Substitutions in a nanobody designed against late competence development protein ComFB

The target is ComFB from Pseudomonadota, possibly a single domain of the protein, with the sequence: MSVLEQIHNHHEGEVVEAIARHLKDHPGFAGDADVLGDIACLALNRLPPRYIRHSVDYAFYRSEQERLETARAIEEAVQYAFAFVTRREPR

The starting nanobody (VHH) has the sequence: EVQLVESGGGLVQPGGSLRLSCAASGGTGRLYGMGWFRQAPGKEREFVAAIFLSSGTTAYADSVKGRFTISADNSKNTAYLQMNSLKPEDTAVYYCAKIGPLFRYDWGQGTLVTVSS

Here is the predicted structure of the unmutated complex.
């Protein structure tokens, strides 16, 4: 297994769940893996980079205020990503 | 490494029901959701339903809303598709999908559903 396969962005799960919450407002997107992948990338790139190895999870060391701020940042990043994709001409 | 095992397909009359199962096994590390797609002869593969495992949020194609229900048993890494009020148009190979962090899909082998008189 390569080093890159062992590294994960810490926010990826919360980004996926935030995207899922938005699908009811974008019903044509649910089956479009390319669009959803673009949205996930755009959102992750607007968040502070938090790459971790699988053997360590630093989420347990964050304060409640940091957790709430991170949740807000994730929602804002996903909203930005949906807005960005819906303003582009469809192909 | 990751395996998706579908079951439950078969021949059914219009108006009938089937329940599909898909069990994920092996290395399922970054599994965020499971879903179903289908492909009828001569057509492109199309989305049917998805469930996101942490929240239980579901999404459905318009063509199956009200007739199909996706559910999951997280303790077994298994998704189910209950298909009611089946129509001949539902005839297809149904594929289970694993949903990863960038919405990259891993696919099962498919199970055939035939709706015919």
């Amino acid at each position: 297994m390569s080093v890159l396969e062992q590294i994960h962005n810490h926010h990826e799960g919360e980004v996926v769940e935030a995207i899922a919450r938005h699908l009811k407002d974008h019903p044509g997107f649910a089956g479009d893996a390319d669009v959803l992948g673009d949205i996930a990338c755009l959102a992750l790139n607007r968040l502070p980079p938090r790459y971790i190895r699988h053997s360590v999870d630093y989420a347990f060391y964050r304060s409640e205020q940091e957790r709430l701020e991170t949740a807000r940042a994730i929602e804002e990043a996903v909203q930005y990503a949906f807005a960005f994709v819906t303003r582009r001409e469809p192909r | 490494e990751v395996q998706l095992v579908e079951s439950g397909g078969g021949l059914v009359q219009p108006g009938g029901s089937l329940r599909l199962s898909c069990a994920a096994s092996g290395g399922t590390g970054r599994l965020y959701g499971m879903g179903w797609f289908r492909q009828a002869p001569g057509k492109e593969r199309e989305f049917v339903a998805a469930i996101f495992l942490s929240s239980g949020t579901t999404a459905y194609a318009d063509s199956v809303k009200g007739r199909f229900t996706i559910s999951a048993d997280n303790s077994k890494n298994t998704a189910y598709l209950q298909m009611n009020s089946l129509k001949p148009e539902d005839t297809a190979v149904y594929y289970c999908a694993k949903i990863g962090p960038l919405f990259r899909y891993d696919w099962g082998q498919g199970t055939l559903v035939t709706v015919s008189s």

The site is mostly helical. One stretch of the target, from Glu12 to Leu23, mixes charged and nonpolar side chains, while another, from Ala30 to Leu44, offers mainly small or hydrophobic ones. Target His8 and Gly31 lie in loops. The nanobody meets this surface with its three complementarity-determining regions (CDRs) and with framework Phe47, which rests against target Ala30 and Gly31. Residues are numbered sequentially along each chain, not by an antibody scheme, and all substitutions are in the binder. All structures and outcomes here are computational predictions, presumably reasonable ones, and are not measured results.

Round 1 makes Y105V in CDR3, which is inferior to the starting design by the score. Binder Tyr105 lies against target Ala33, whereas the shorter valine finds no lasting partner. The nanobody shifts: its Phe47 leaves target Ala30 and Gly31 for Leu23, and its Arg30 loses a salt bridge to target Glu12. New contacts form, including binder Phe37 with target Ala30, but apparently do not compensate.

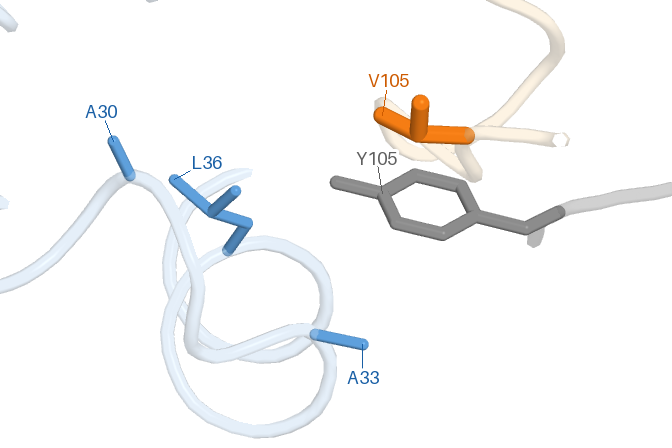
Y105V near target Ala30, Ala33 and Leu36, with the old side chain in gray, the new one in orange and target residues in blue. Throughout, dashed lines are the polar contacts of just the one model drawn; some don't hold up in repeat predictions, and the text doesn't count them.

In round 2, S54R+L102I is predicted to bind more tightly and becomes the best design so far. In CDR2, Arg54 keeps the serine's backbone hydrogen bond and packing with target Glu17, and also reaches target Gly13. A positive charge plausibly suits this acidic stretch, although no salt bridge appears. In CDR3, Ile102 touches target Ala40 as well as Cys41, which the leucine already met. The gain cannot be assigned to either substitution alone.

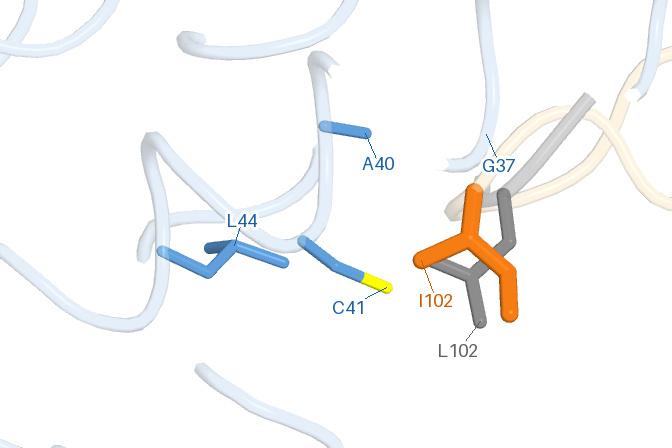
L102I beside target Gly37, Ala40, Cys41 and Leu44.

Round 3 tests R30K+Y32A in CDR1, and the pair underperforms the best design so far by a wide margin in silico. Binder Arg30 lies against target His8 and pairs with Glu12. Lysine keeps the charge, yet forms no salt bridge and only grazes His8. Binder Tyr32 hydrogen-bonds to the same glutamate and covers target Glu12, Gly13 and Val16, of which alanine retains just Val16. Binder Ile102 also loses target Cys41. Releasing Glu12 from both partners probably accounts for much of the loss.

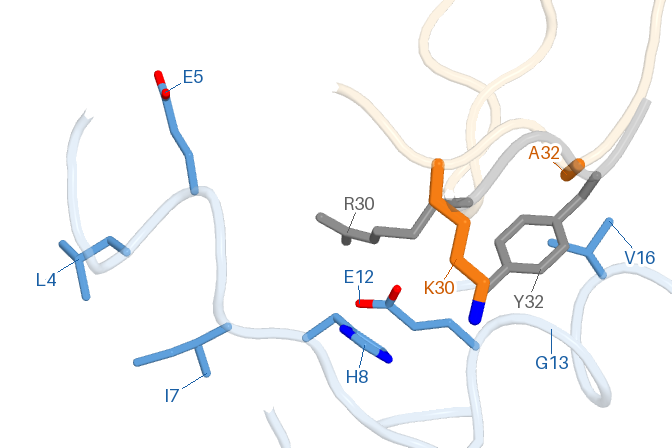
R30K+Y32A with target His8, Glu12, Gly13, Val16 and nearby residues.

With F52V in round 4, the nanobody is far less likely to bind, by the model. The CDR2 phenylalanine spans target Val16, Ala20 and Leu23, a nonpolar strip along one helix face. With valine the complex cannot be placed reliably, which suggests that a small hydrophobic side chain is a poor replacement for a broad ring here.

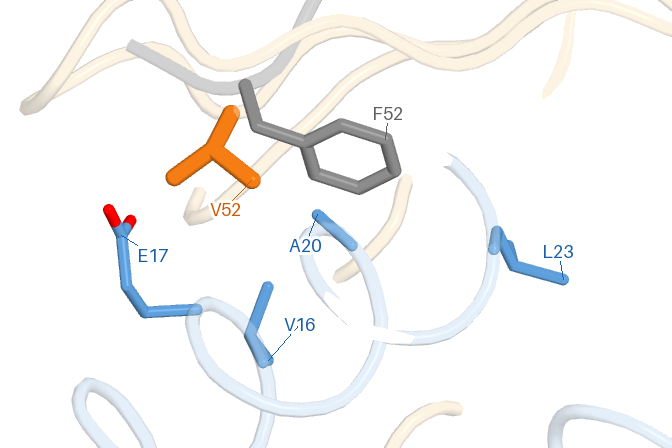
F52V opposite target Val16, Glu17, Ala20 and Leu23.

Round 5 introduces F103V, which is expected to hurt greatly. Phe103 of CDR3 sits among target Val16, Ile19, Leu36 and Ala40, bridging the two helical stretches. The valine variant has no dependable binding arrangement, presumably because it leaves much of this hydrophobic pocket empty.

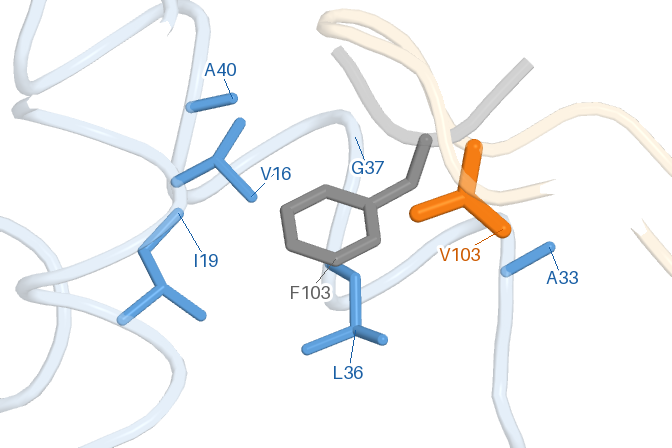
F103V among target Val16, Ile19, Ala33, Leu36, Gly37 and Ala40.

The pair in round 6, Y32V+P101V, is far inferior by the score. Binder Tyr32 and Pro101 both lie against target Glu12, and without them the model settles on no convincing complex. Valine cannot supply the tyrosine's hydrogen bond, and removing proline may loosen CDR3, but their separate costs are unknown.

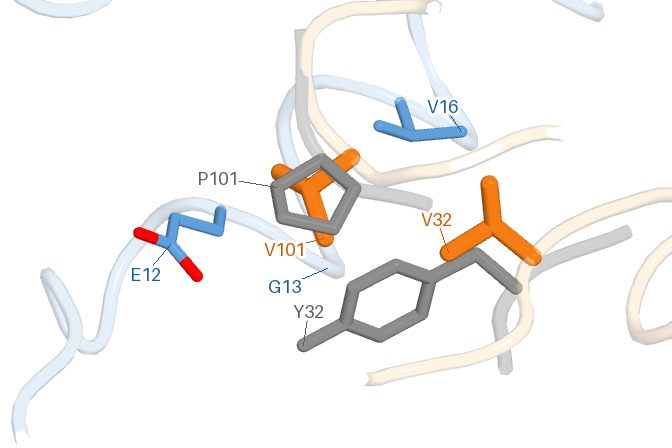
Y32V+P101V beside target Glu12, Gly13 and Val16.

Round 7 combines Y32H+I102L and is predicted to bind more weakly. Binder His32 preserves the hydrogen bond to target Glu12 and the packing with Glu12 and Val16, but its smaller ring misses Gly13. The restored Leu102 touches target Ala40 and Cys41, just as isoleucine does. The visible difference is therefore at position 32, although a cost from the leucine cannot be excluded.

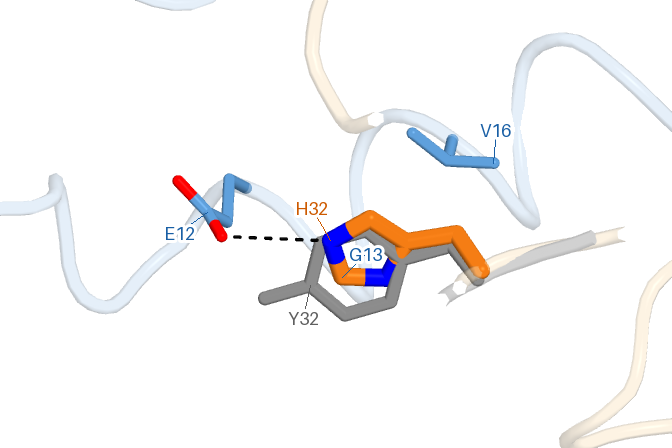
Y32H beside target Glu12, Gly13 and Val16.

In round 8, R30L+F103L underperforms badly in silico. No trustworthy interface emerges, so the new contacts cannot be read. Leucine at binder position 30 has no charge to offer target Glu12, and at position 103 it brings less bulk to the hydrophobic pocket. Either change could contribute.

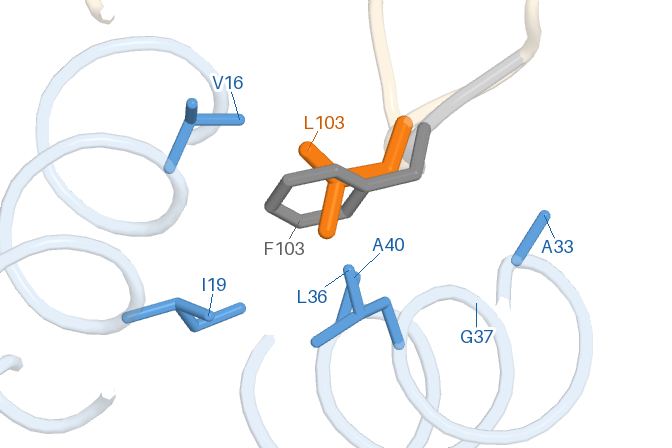
F103L among target Val16, Ile19, Leu36, Ala40 and their neighbors.

Round 9 makes S55K in CDR2, leaving the design less likely to bind, by the model. Binder Ser55 engages target Glu17 through hydrogen bonds, including one involving the backbone. Lysine might seem a natural partner for glutamate, but it merely lies against Glu17 and brings its positive charge close to target Arg21. Binder Arg54 loses its backbone bond to Glu17 too, and Phe47 loses target Gly31. A new contact between binder Ala59 and target Leu23 seems too little to offset these losses and the likely repulsion.

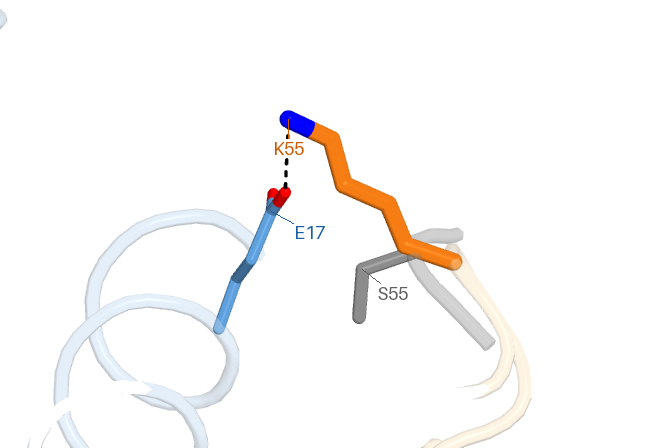
S55K next to target Glu17.

R30T, in round 10, is expected to hurt. The short, neutral threonine keeps no consistent contact with the target, giving up both the packing on His8 and the salt bridge to Glu12. As a lone substitution, it shows that the arginine contributes in its own right, probably through both reach and charge.

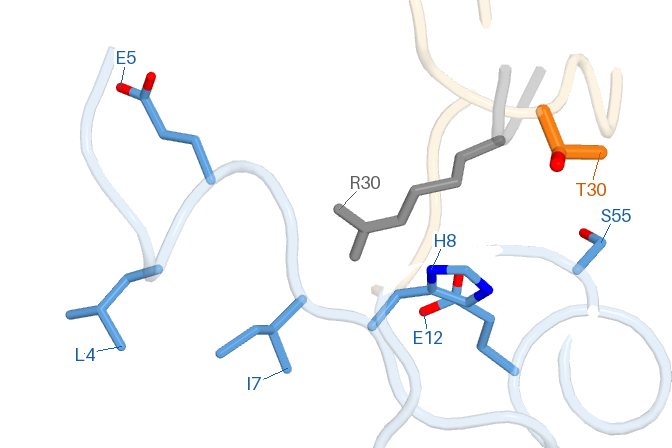
R30T with target Leu4, Glu5, Ile7, His8, Glu12 and Ser55.

For round 11 the substitutions are L53I+F103L, and predicted binding is much weaker. Binder residue 53 only brushes target Glu17, whether leucine or isoleucine. Leu103 still meets target Val16, Ile19 and Leu36 but falls short of Ala40, and a new hydrogen bond from binder Tyr105 to the backbone of target Ala30 does not rescue the design. Incomplete filling of the pocket would agree with rounds 5 and 8, though an effect of Ile53 on its loop remains possible.

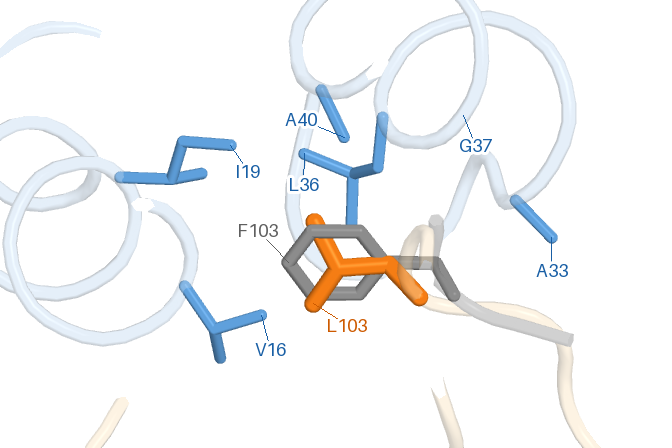
F103L with target Val16, Ile19, Ala33, Leu36, Gly37 and Ala40.

Round 12 tries Y32D, which by the score is greatly inferior. Aspartate loses the hydrogen bond to target Glu12 and makes only glancing contact with Val16 and Glu17. The disturbance spreads, as binder Arg30, Arg54 and Ile102 lose target His8, Gly13 and Cys41, respectively. A short, negative side chain is presumably ill suited both to covering this helix and to sitting near its glutamates.

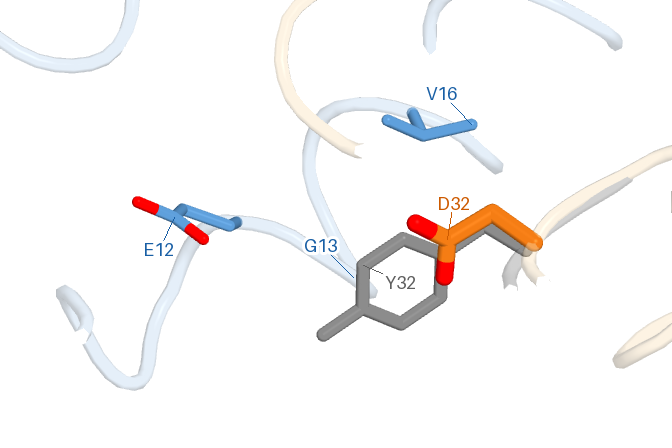
Y32D facing target Glu12, Gly13 and Val16.

In round 13, F52Y outperforms the best design so far in silico and takes its place. Tyrosine keeps the ring against target Val16, Ala20 and Leu23, while binder Phe103 gains a contact with target Gly37. The added hydroxyl forms no evident hydrogen bond to the target. Slightly closer seating of the interface may be responsible, but the contacts explain the gain only in part.

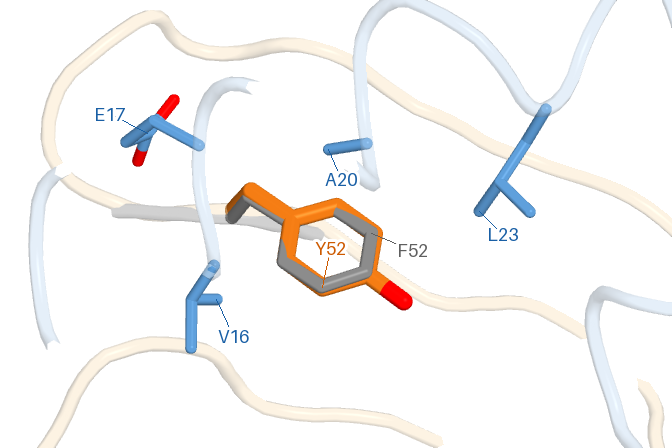
F52Y opposite target Val16, Glu17, Ala20 and Leu23.

Round 14 makes R54H, and the model finds binding far less likely. Binder Arg54 lies along target Gly13 and Glu17, whereas the histidine variant yields no reliable placement. Lost length and charge cannot be the whole explanation, since the starting design forms an interface with serine here. The rigid ring may fit poorly against the helix.

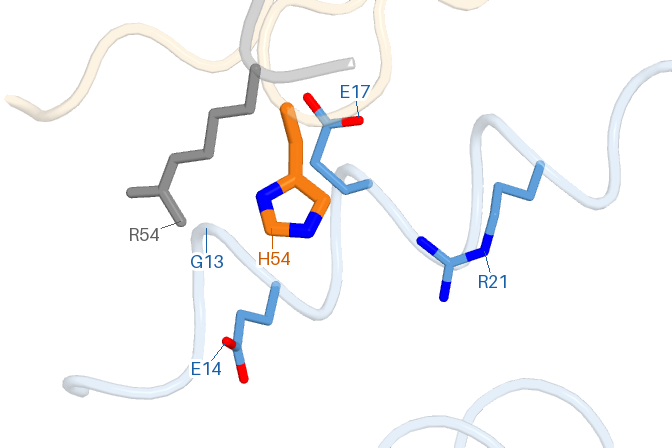
R54H, overlaid on the earlier design's pose, near target Gly13, Glu14, Glu17 and Arg21.

The substitution in round 15, Y105F, is expected to hurt considerably. Phenylalanine rests on target Ala33 just as tyrosine does, and differs only in lacking the hydroxyl. The contacts do not account for so large a drop.

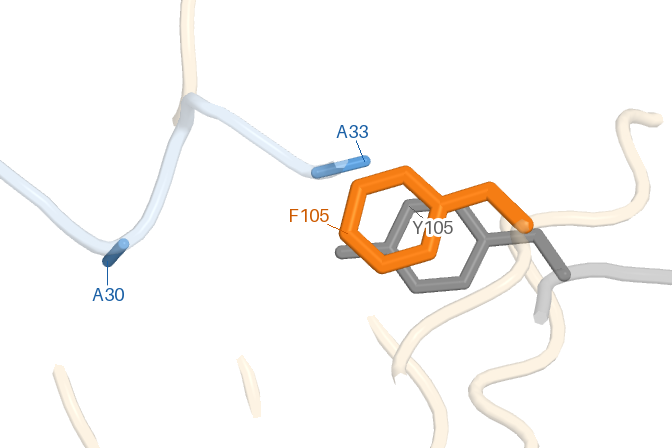
Y105F near target Ala30 and Ala33.

Round 16 brings T57I+Y105L, which is superior by the score and is carried forward as the best design so far. In CDR2, Ile57 keeps the threonine's contact with target Ala20 and extends to Arg21, plausibly adding nonpolar burial along the helix. Binder Leu105 maintains the contact with target Ala33 that valine lost. The new contact points toward Ile57, but neither substitution is tested alone.

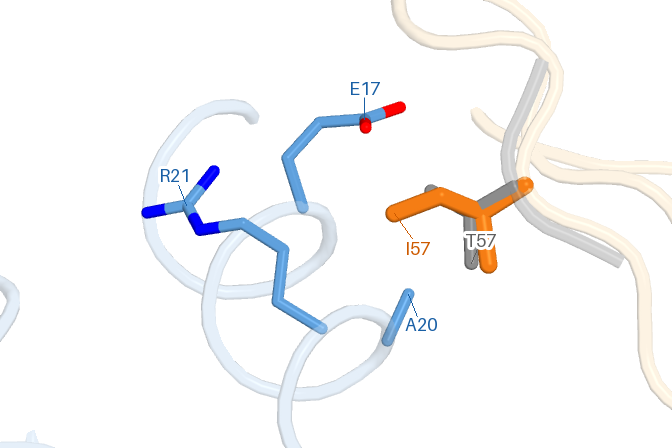
T57I beside target Glu17, Ala20 and Arg21.

In round 17, Y32A+Y52A is predicted to bind more weakly. Binder Ala32 touches only target Val16, and Ala52 leaves the nonpolar strip for target Glu17. The nanobody repositions, bringing its framework Phe37 against target Asp32, Ala33 and Leu36. Meanwhile its Arg30 loses the salt bridge, and its Phe47 and Arg54 lose target Gly31 and Gly13, respectively. The alternative seating may explain why removing both rings costs less than some single substitutions at these positions.

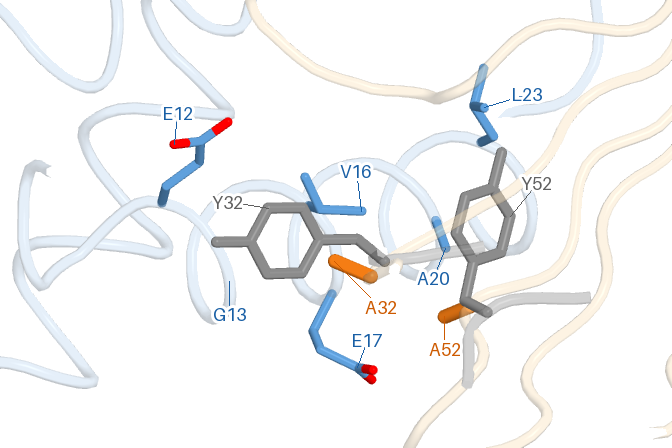
Y32A+Y52A along target Glu12, Gly13, Val16, Glu17, Ala20 and Leu23.

Round 18 tests Y32W+Y52I, which underperforms severely in silico. Binder Trp32 covers target Glu12 and Gly13 but lacks the hydrogen bond and the Val16 contact. Binder Ile52 meets target Glu17 and Ala20 while missing Val16 and Leu23. Binder Arg54 and Ser55 also lose hydrogen bonds to Glu17. Hydrophobic bulk alone seems not to replace the shapes of the tyrosines, though the two effects are not separable.

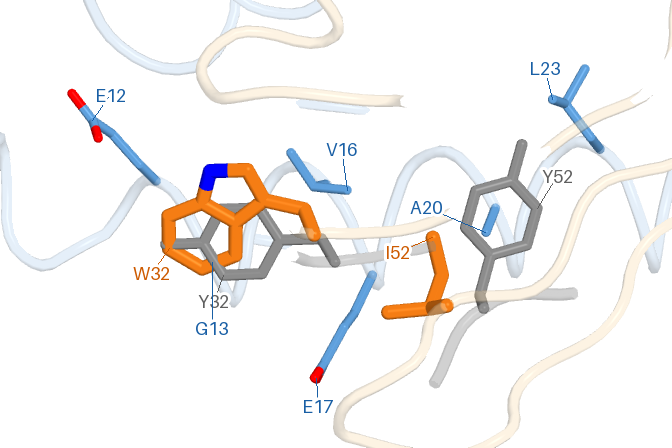
Y32W+Y52I along target Glu12, Gly13, Val16, Glu17, Ala20 and Leu23.

The best design overall comes from round 16 and carries F52Y+S54R+T57I+L102I+Y105L. It is far superior to the starting design by the score, and its interface is modelled with confidence. Its sequence is: EVQLVESGGGLVQPGGSLRLSCAASGGTGRLYGMGWFRQAPGKEREFVAAIYLRSGITAYADSVKGRFTISADNSKNTAYLQMNSLKPEDTAVYYCAKIGPIFRLDWGQGTLVTVSS

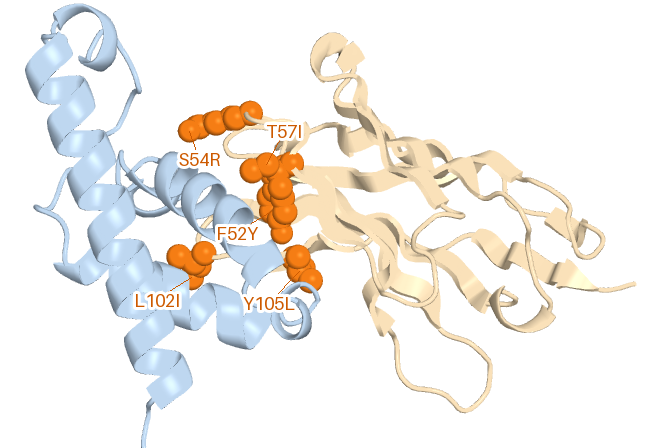
The final complex, with the target in pale blue, the binder in pale orange and side chains that differ from the start as orange spheres.

For this target, the predictions favor aromatic rings on the nonpolar surface, with well-placed polar partners for the nearby glutamates. Binder position 103 does best with phenylalanine in the pocket formed by target Val16, Ile19, Leu36, Gly37 and Ala40. Position 52 favors tyrosine, ahead of phenylalanine, across target Val16, Ala20 and Leu23. Target Glu12 is best served by a salt bridge from binder Arg30 and a hydrogen bond from Tyr32, with Pro101 alongside, and target Glu17 by binder Arg54 and Ser55. Around this core, the preferred design has isoleucine at position 57 against target Ala20 and Arg21, isoleucine at 102 against Ala40 and Cys41, and leucine at 105 against Ala33, although each of these, like Arg54, was gained as part of a pair.

The predictions argue against replacing the rings at binder positions 32, 52 and 103 with aliphatic side chains, shortening Arg30, placing a negative charge at 32 near the target's glutamates, or placing lysine at 55 near target Arg21. They also disfavor histidine at 54 and valine or phenylalanine at 105, the last showing that even a conservative substitution with unchanged contacts can carry a large predicted cost.